Researcher: The target is the ribonuclease P protein component from Candidatus Atelocyanobacterium thalassa.

Target sequence: MGLPKNNRLRHYKAFKSVYKRGECYQSSQFIMHSLFDTNKNHQILPTQFGISISQKVSKKAIVRNYLKRQVKSVIRTFLPKIVSGYQVVIVVKKQPQVCQYNIFLREIKELLINAKIVYGY

Starting minibinder: MKKKKLTAKEIAEIVEEAESMMEFGNMFDEDDYDVDDEYLKEIKEEGKEEARKLLKEGDKESLLEAIEFMGENFSKATAKAFFEGMKEVANE

Modelled complex:
């Protein structure tokens, strides 16, 4: 269910940089921040994703972890068509109680297309 | 008119309180595969850097935001390493 290691945003500084310098895209269920970046050697790395969920969405950790897993599952379906070089943070908004996978799929797809992070649509 | 500057004692106390109130993680944590000693050392260094920044130019609100950010975006083990780094700087 998790993302491949090379597609994970894993450092505090990276998250902060994406929030500070990235472009913002919105949907009903999500806010997406994306930043095109290279490493210190000017190499383009695989696109990395982080998922952020506030306790305001749910105070129950099991619910927040479930939502994270759903978002990661959606991202995994698009990985074959993901353009390299981005750092992306997807913020899950406060939701109605029922989260439907198909809604997550369609909205995340639209966000990735609008940010030009995915090809083929 | 000037914002109250954050002290080392305040950092240590607030971080320690936040760490004690951390929720127990669920049984499945998607980051467990990648959480090794080298990664945790890197995160601890980030915590040290953030604490130094907060001592220089931060306030209580900025500290609380960093703590909340770690809890929202990272596993318990990762957040704990970050907080250990912050406390280490604060207690120097």
């Amino acid at each position: 269910m998790g993302l491949p290691k090379n597609n994970r945003l894993r450092h505090y500084k990276a998250f902060k940089s994406v929030y500070k310098r990235g472009e913002c895209y919105q949907s009903s269920q999500f806010i997406m921040h994306s930043l095109f970046d290279t490493n210190k050697n000017h190499q383009i790395l695989p696109t990395q994703f982080g998922i952020s969920i506030s306790q305001k969405v749910s105070k129950k950790a099991i619910v927040r972890n479930y939502l994270k897993r759903q978002v990661k599952s959606v991202i995994r379906t698009f990985l074959p068509k993901i353009v390299s070089g981005y750092q992306v943070v997807i913020v899950v908004k406060k939701q109605p109680q029922v989260c439907q996978y198909n809604i997550f799929l369609r909205e995340i797809k639209e966000l990735l297309i609008n940010a030009k992070i995915v090809y083929g649509y | 008119m000037k914002k109250k500057k954050l002290t080392a004692k305040e950092i240590a106390e607030i971080v320690e309180e936040a760490e004690s109130m951390m929720e127990f993680g669920n049984m499945f944590d998607e980051d467990d595969y990648d959480v090794d000693d080298e990664y945790l050392k890197e995160i601890k260094e980030e915590g040290k850097e953030e604490a130094r920044k907060l001592l220089k130019e931060g306030d209580k609100e900025s500290l609380l935001e960093a703590i909340e950010f770690m809890g929202e975006n990272f596993s318990k083990a990762t957040a704990k390493a970050f907080f250990e780094g912050m406390k280490e700087v604060a207690n120097e």

Modeller: All structures and binding outcomes here are computed predictions, not experimental measurements.

Researcher: What do the binder mutations Glu30Ile and Glu46Met do?

Modeller: They are strongly disfavored by the calculation, which finds no reliable binding arrangement. Loop residue Glu30 has no lasting contact, but Glu46 in helix 2 rests against target His11 and Tyr12 and hydrogen-bonds to the backbone of Tyr12 and Lys13. Losing that carboxylate is the likelier cause.

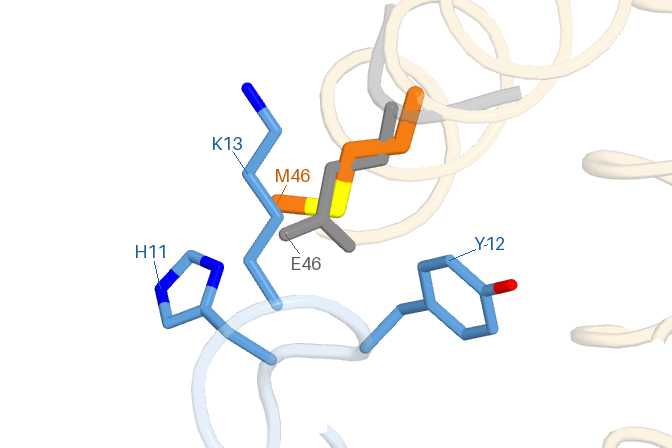
Glu46Met near target His11, Tyr12 and Lys13, with the old side chain gray, the new orange and target residues blue. These views use one predicted model apiece and draw its polar contacts as dashes; the text counts only contacts that most of the models share.

Researcher: And Phe28Arg with Asp34Arg?

Modeller: Predicted binding is about unchanged. Both lie in a loop, where either residue at 28 grazes target Asn65. Arg34 gives up aspartate's salt bridge to target Arg8 and backbone hydrogen bond to Arg10. New contacts between binder Glu72 and target Gln55 may compensate.

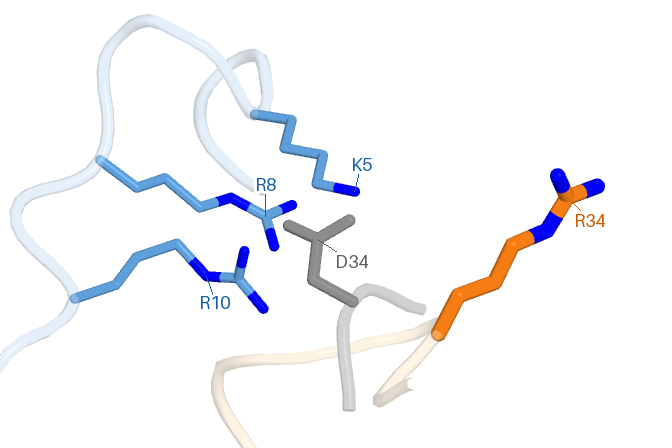
Asp34Arg with target Lys5, Arg8 and Arg10.

Researcher: How about Glu23Ile and Phe74Pro?

Modeller: That pair is expected to hurt badly, leaving no dependable complex. Position 23 in helix 1 has no steady partner, whereas Phe74, just after helix 3, lies against target Arg10 and Phe15. Proline removes the aromatic ring and restricts the backbone, and either could matter.

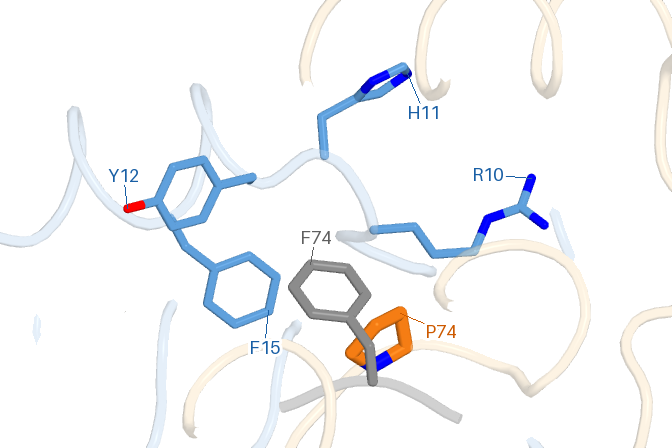
Phe74Pro with target Arg10, His11, Tyr12 and Phe15.

Researcher: What comes of Tyr39His and Met70Gln?

Modeller: They are predicted to weaken binding. In helix 2, His39 still touches target Arg10 but lacks tyrosine's hydrogen bond to its backbone and contact with His11. In helix 3, polar Gln70 only skims target Tyr12, which methionine covers. Binder Asp34 and Glu42 also lose bonds.

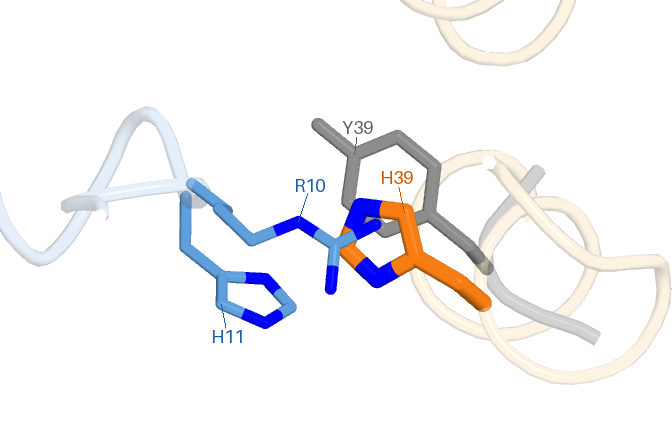
Tyr39His beside target Arg10 and His11.

Researcher: And the charge reversals Glu30Lys and Glu72Lys?

Modeller: The calculation is essentially indifferent. Lys30 brushes target Asn65. In helix 3, Lys72 replaces glutamate's glancing contacts with packing against target Gln55 and a backbone hydrogen bond to Lys68, without evident benefit.

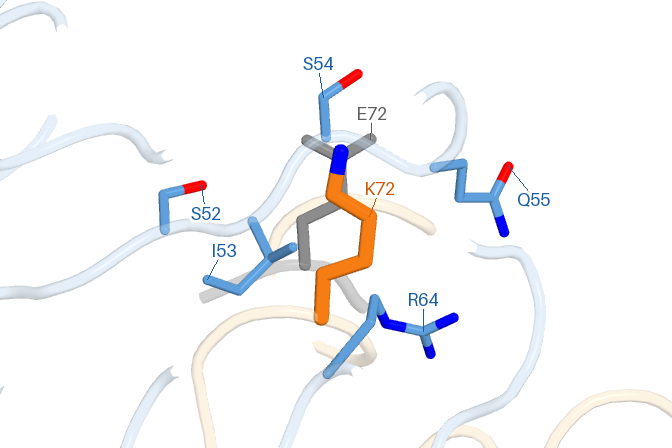
Glu72Lys with target Ser52 through Gln55 and Arg64.

Researcher: What about Asp34Gln with Asn73Tyr?

Modeller: This variant is less likely to bind, by the model. Neutral Gln34 scarcely meets target Arg8 and Arg10. Tyr73 in helix 3 reaches target Phe15, Tyr19, Ser52 and Val89 but forfeits asparagine's hydrogen bond to Ser52. Since the Arg34 variant is tolerated, I suspect position 73.

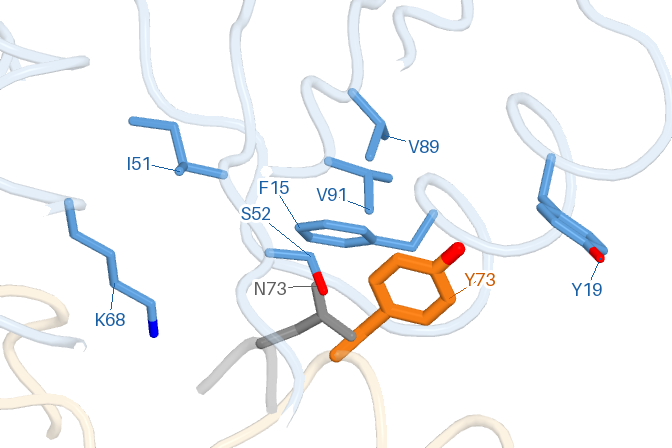
Asn73Tyr among target residues including Phe15, Tyr19, Ser52 and Val89.

Researcher: How do Glu23Trp and Glu72Met fare?

Modeller: They are expected neither to help nor to hurt. Trp23, like glutamate, finds no steady partner, and Met72 remains loosely beside target Ile53 and Ser54. The added hydrophobic surface seems to go unused.

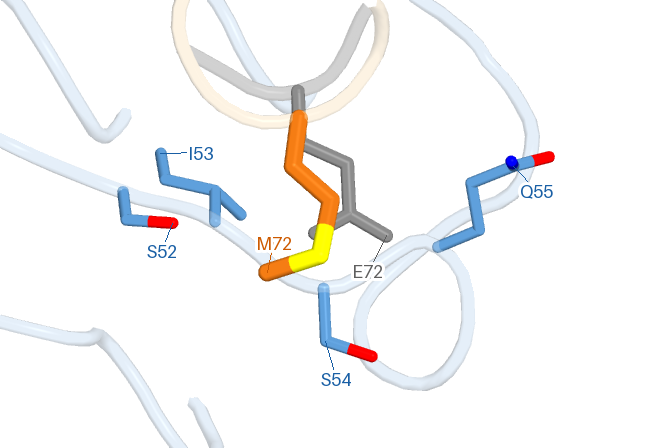
Glu72Met alongside target Ser52 through Gln55.

Researcher: And Ile43Gln with Phe69Gly?

Modeller: Binding is predicted to diminish sharply. Position 43 in helix 2 trades packing against target His11 for a hydrogen bond. Glycine in helix 3 abandons Phe69's contacts with target Tyr12, Phe15 and Tyr19, and binder Asp34, Glu42 and Glu46 each lose a contact. Uncovering that aromatic patch is plausibly costly.

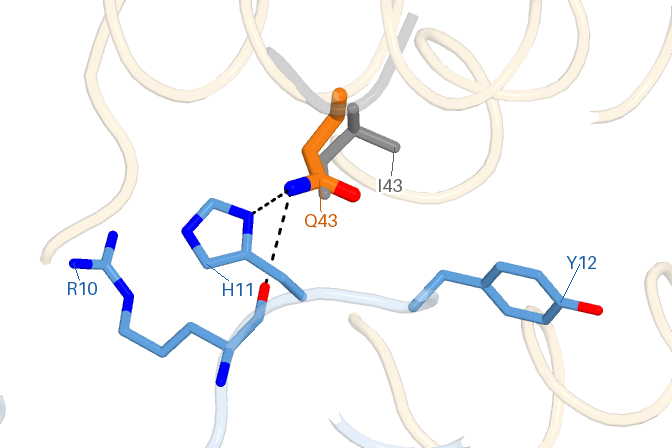
Ile43Gln with target Arg10, His11 and Tyr12.

Researcher: What happens with Gly25Ala and Phe69Ile?

Modeller: The calculation favors them, and this variant replaces the starting design as the baseline. Ile69 keeps all three aromatic contacts and adds target Lys16. Ala25 now brushes target Gln55 and may steady helix 1. Binder Asp32 takes over Asp34's salt bridge to target Arg8, which binder Tyr33 also meets.

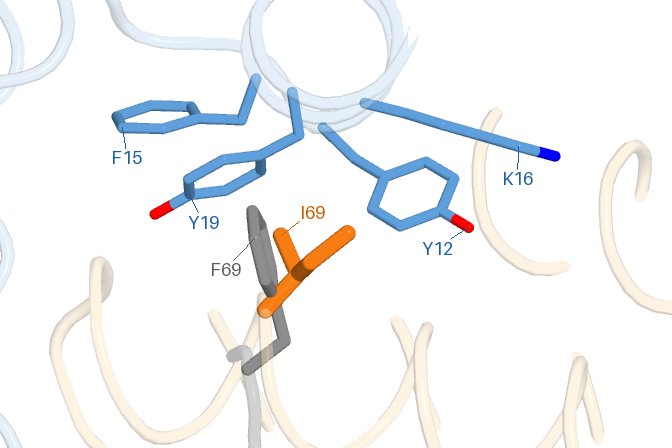
Phe69Ile with target Tyr12, Phe15, Lys16 and Tyr19.

Researcher: From there, what of Asp34Glu, Glu46Leu and Asn73Trp?

Modeller: By the model, binding becomes far less likely, with no trustworthy placement. At stake are binder Asp34's backbone bond to target Arg10, Glu46's bonds to the target backbone, and Asn73's to target Tyr19 and Ser52. Leucine cannot replace a hydrogen-bonding carboxylate, though no single mutation is isolated.

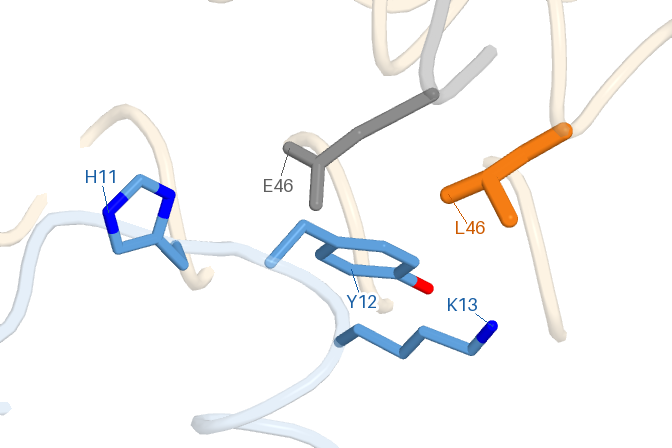
Glu46Leu near target His11, Tyr12 and Lys13.

Researcher: And Met1Gln with Glu72Asn?

Modeller: These are predicted to strengthen binding, and both join the baseline. Position 1 has no lasting contact either way. Asn72 exchanges glutamate's hydrogen bond to target Ser52 for a backbone-to-backbone bond with Ile53, nestling against Ile53 and Ser54. That fit probably outweighs a lost salt bridge between binder Glu30 and target Arg69.

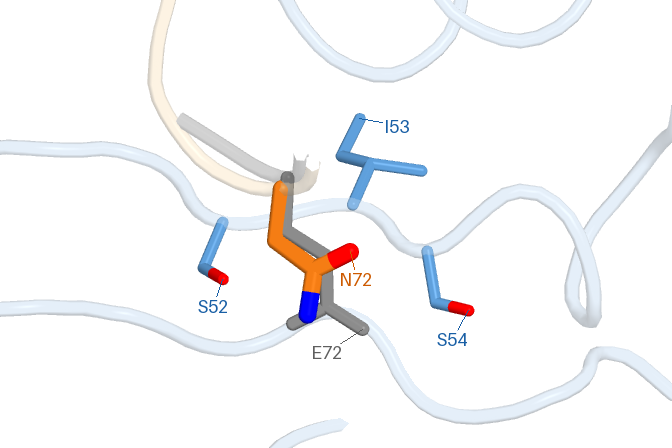
Glu72Asn alongside target Ser52, Ile53 and Ser54.

Researcher: How does the trial of Asn26Gly, Ile43Leu and Gly71Ile go?

Modeller: It is predicted to boost binding, so all three carry forward. Their own contacts don't explain it: Gly26 keeps a backbone bond to target Arg64, Leu43 loosens against target His11, and position 71 in helix 3 stays unengaged. Perhaps glycine lets its loop resettle, since binder Met27 and Asp29 gain backbone bonds to target Asn65, and binder Asp31 pairs with target Arg8.

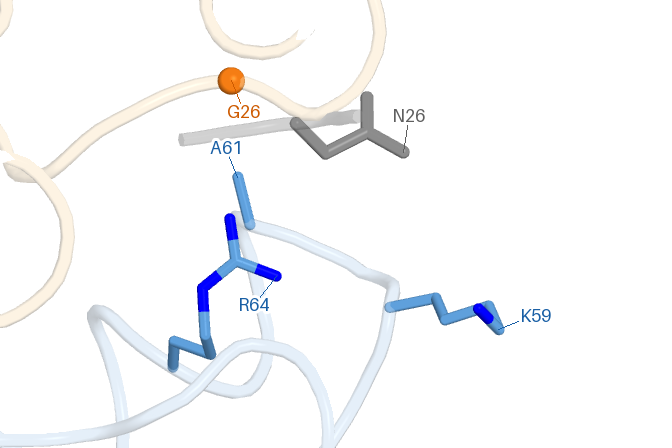
Asn26Gly with target Lys59, Ala61 and Arg64.

Researcher: What about Met27Phe and Phe82Pro?

Modeller: The calculation heavily disfavors them and cannot place the binder with confidence. In the baseline, Met27 bonds through backbone to target Asn65 and Phe82 leans on target Tyr12. Proline may disrupt helix 4 as well as removing that ring.

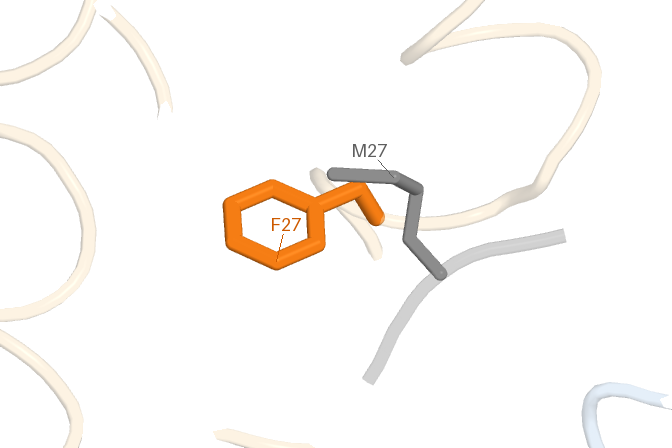
Met27Phe laid onto the baseline's pose, with no target residue near enough to draw.

Researcher: And Glu42Asp, Leu43Phe and Ile71Ala?

Modeller: Together they are expected to hurt greatly. In helix 2, the shorter Asp42 loses glutamate's hydrogen bond and packing with target His11, while bulkier Phe43 presses against target Arg10 and His11. Position 71 still has no partner. Binder Ala25, Met27 and Phe28 lose contacts too, suggesting a wider shift.

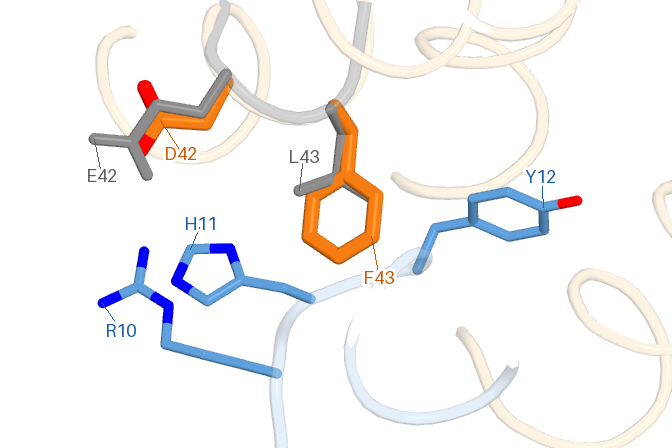
Leu43Phe and Glu42Asp with target Arg10, His11 and Tyr12.

Researcher: What do Tyr33His and Tyr39Trp do?

Modeller: They are predicted to diminish binding. In the loop, His33 loses tyrosine's packing against target Arg8. Trp39 preserves the hydrogen bond and packing with target Arg10 but, like binder His39 earlier, misses target His11. The loop also swaps several backbone bonds for other contacts.

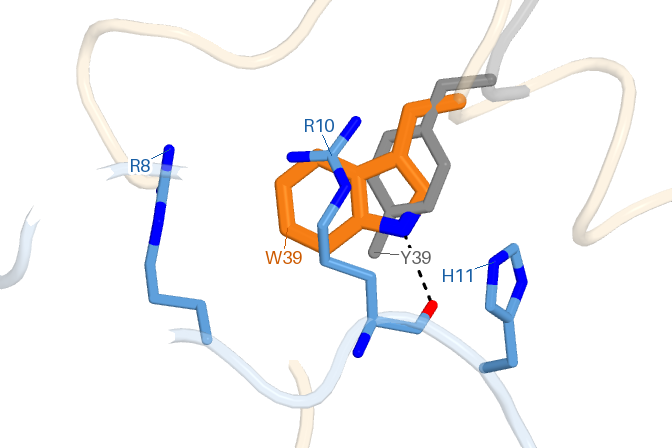
Tyr39Trp beside target Arg8, Arg10 and His11.

Researcher: How about Glu42Leu, Glu50Asp and Phe74Trp?

Modeller: The model makes this variant much less likely to bind, and no convincing complex emerges. Baseline Glu42 hydrogen-bonds to target His11; Glu50, also in helix 2, bonds to target Tyr12 and Lys16; Phe74 fits against target Arg10, His11 and Phe15. Lost polarity, shorter reach or extra bulk could each contribute.

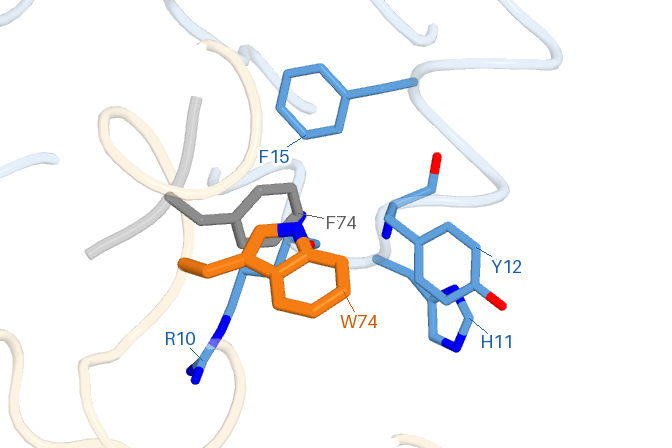
Phe74Trp with target Arg10, His11, Tyr12 and Phe15.

Researcher: And Asp29Glu with Ile69Phe?

Modeller: Binding is predicted to weaken substantially. Phe69 touches the same target residues as isoleucine. The longer Glu29 forms salt bridges with target Arg64 and Lys68, but the baseline's backbone bonds from binder positions 25, 26, 27 and 29 to target Arg64 and Asn65 disappear. The replacement contacts may be a poor trade, though phenylalanine could share the blame.

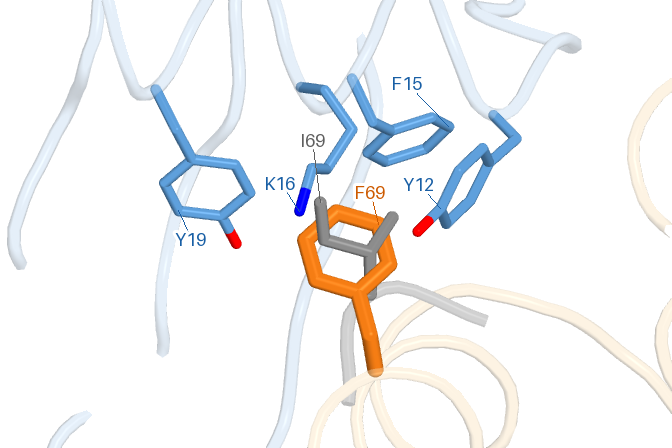
Ile69Phe with target Tyr12, Phe15, Lys16 and Tyr19.

Researcher: Which design is best overall?

Modeller: The one carrying Met1Gln, Gly25Ala, Asn26Gly, Ile43Leu, Phe69Ile, Gly71Ile and Glu72Asn. The calculation strongly favors it over the start and is confident of its interface.

Final sequence: QKKKKLTAKEIAEIVEEAESMMEFAGMFDEDDYDVDDEYLKELKEEGKEEARKLLKEGDKESLLEAIEIMINNFSKATAKAFFEGMKEVANE

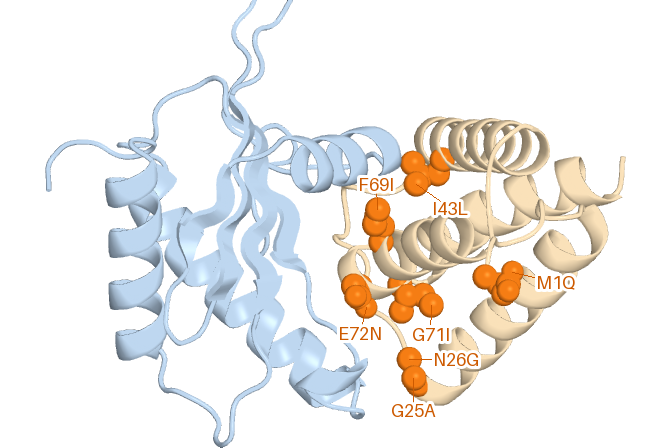
The final complex, with the target pale blue, the binder pale orange and mutated side chains as orange spheres.

Researcher: So what does this target want from a binder?

Modeller: The predictions favor hydrophobic cover for target Tyr12 and Phe15, supplied by binder Ala66, Ile69, Met70, Phe74 and Phe82. Around that, they favor binder Tyr39 and glutamates at 42, 46 and 50, hydrogen-bonding along target Arg10 to Lys13, and compact asparagines at 72 and 73 against target Ser52 and Ile53. The favored binder loop, with Gly26 following Ala25, makes backbone bonds to target Arg64 and Asn65, while its Asp31, Tyr33 and Asp34 surround target Arg8.

They disfavor variants with hydrophobic residues at 46, shortened acids at 42 or 50, large rings at 73, glycine at 69, or proline at 74 or 82, and extra salt bridges guarantee nothing. Because the mutations come in groups, each single-position preference remains an inference.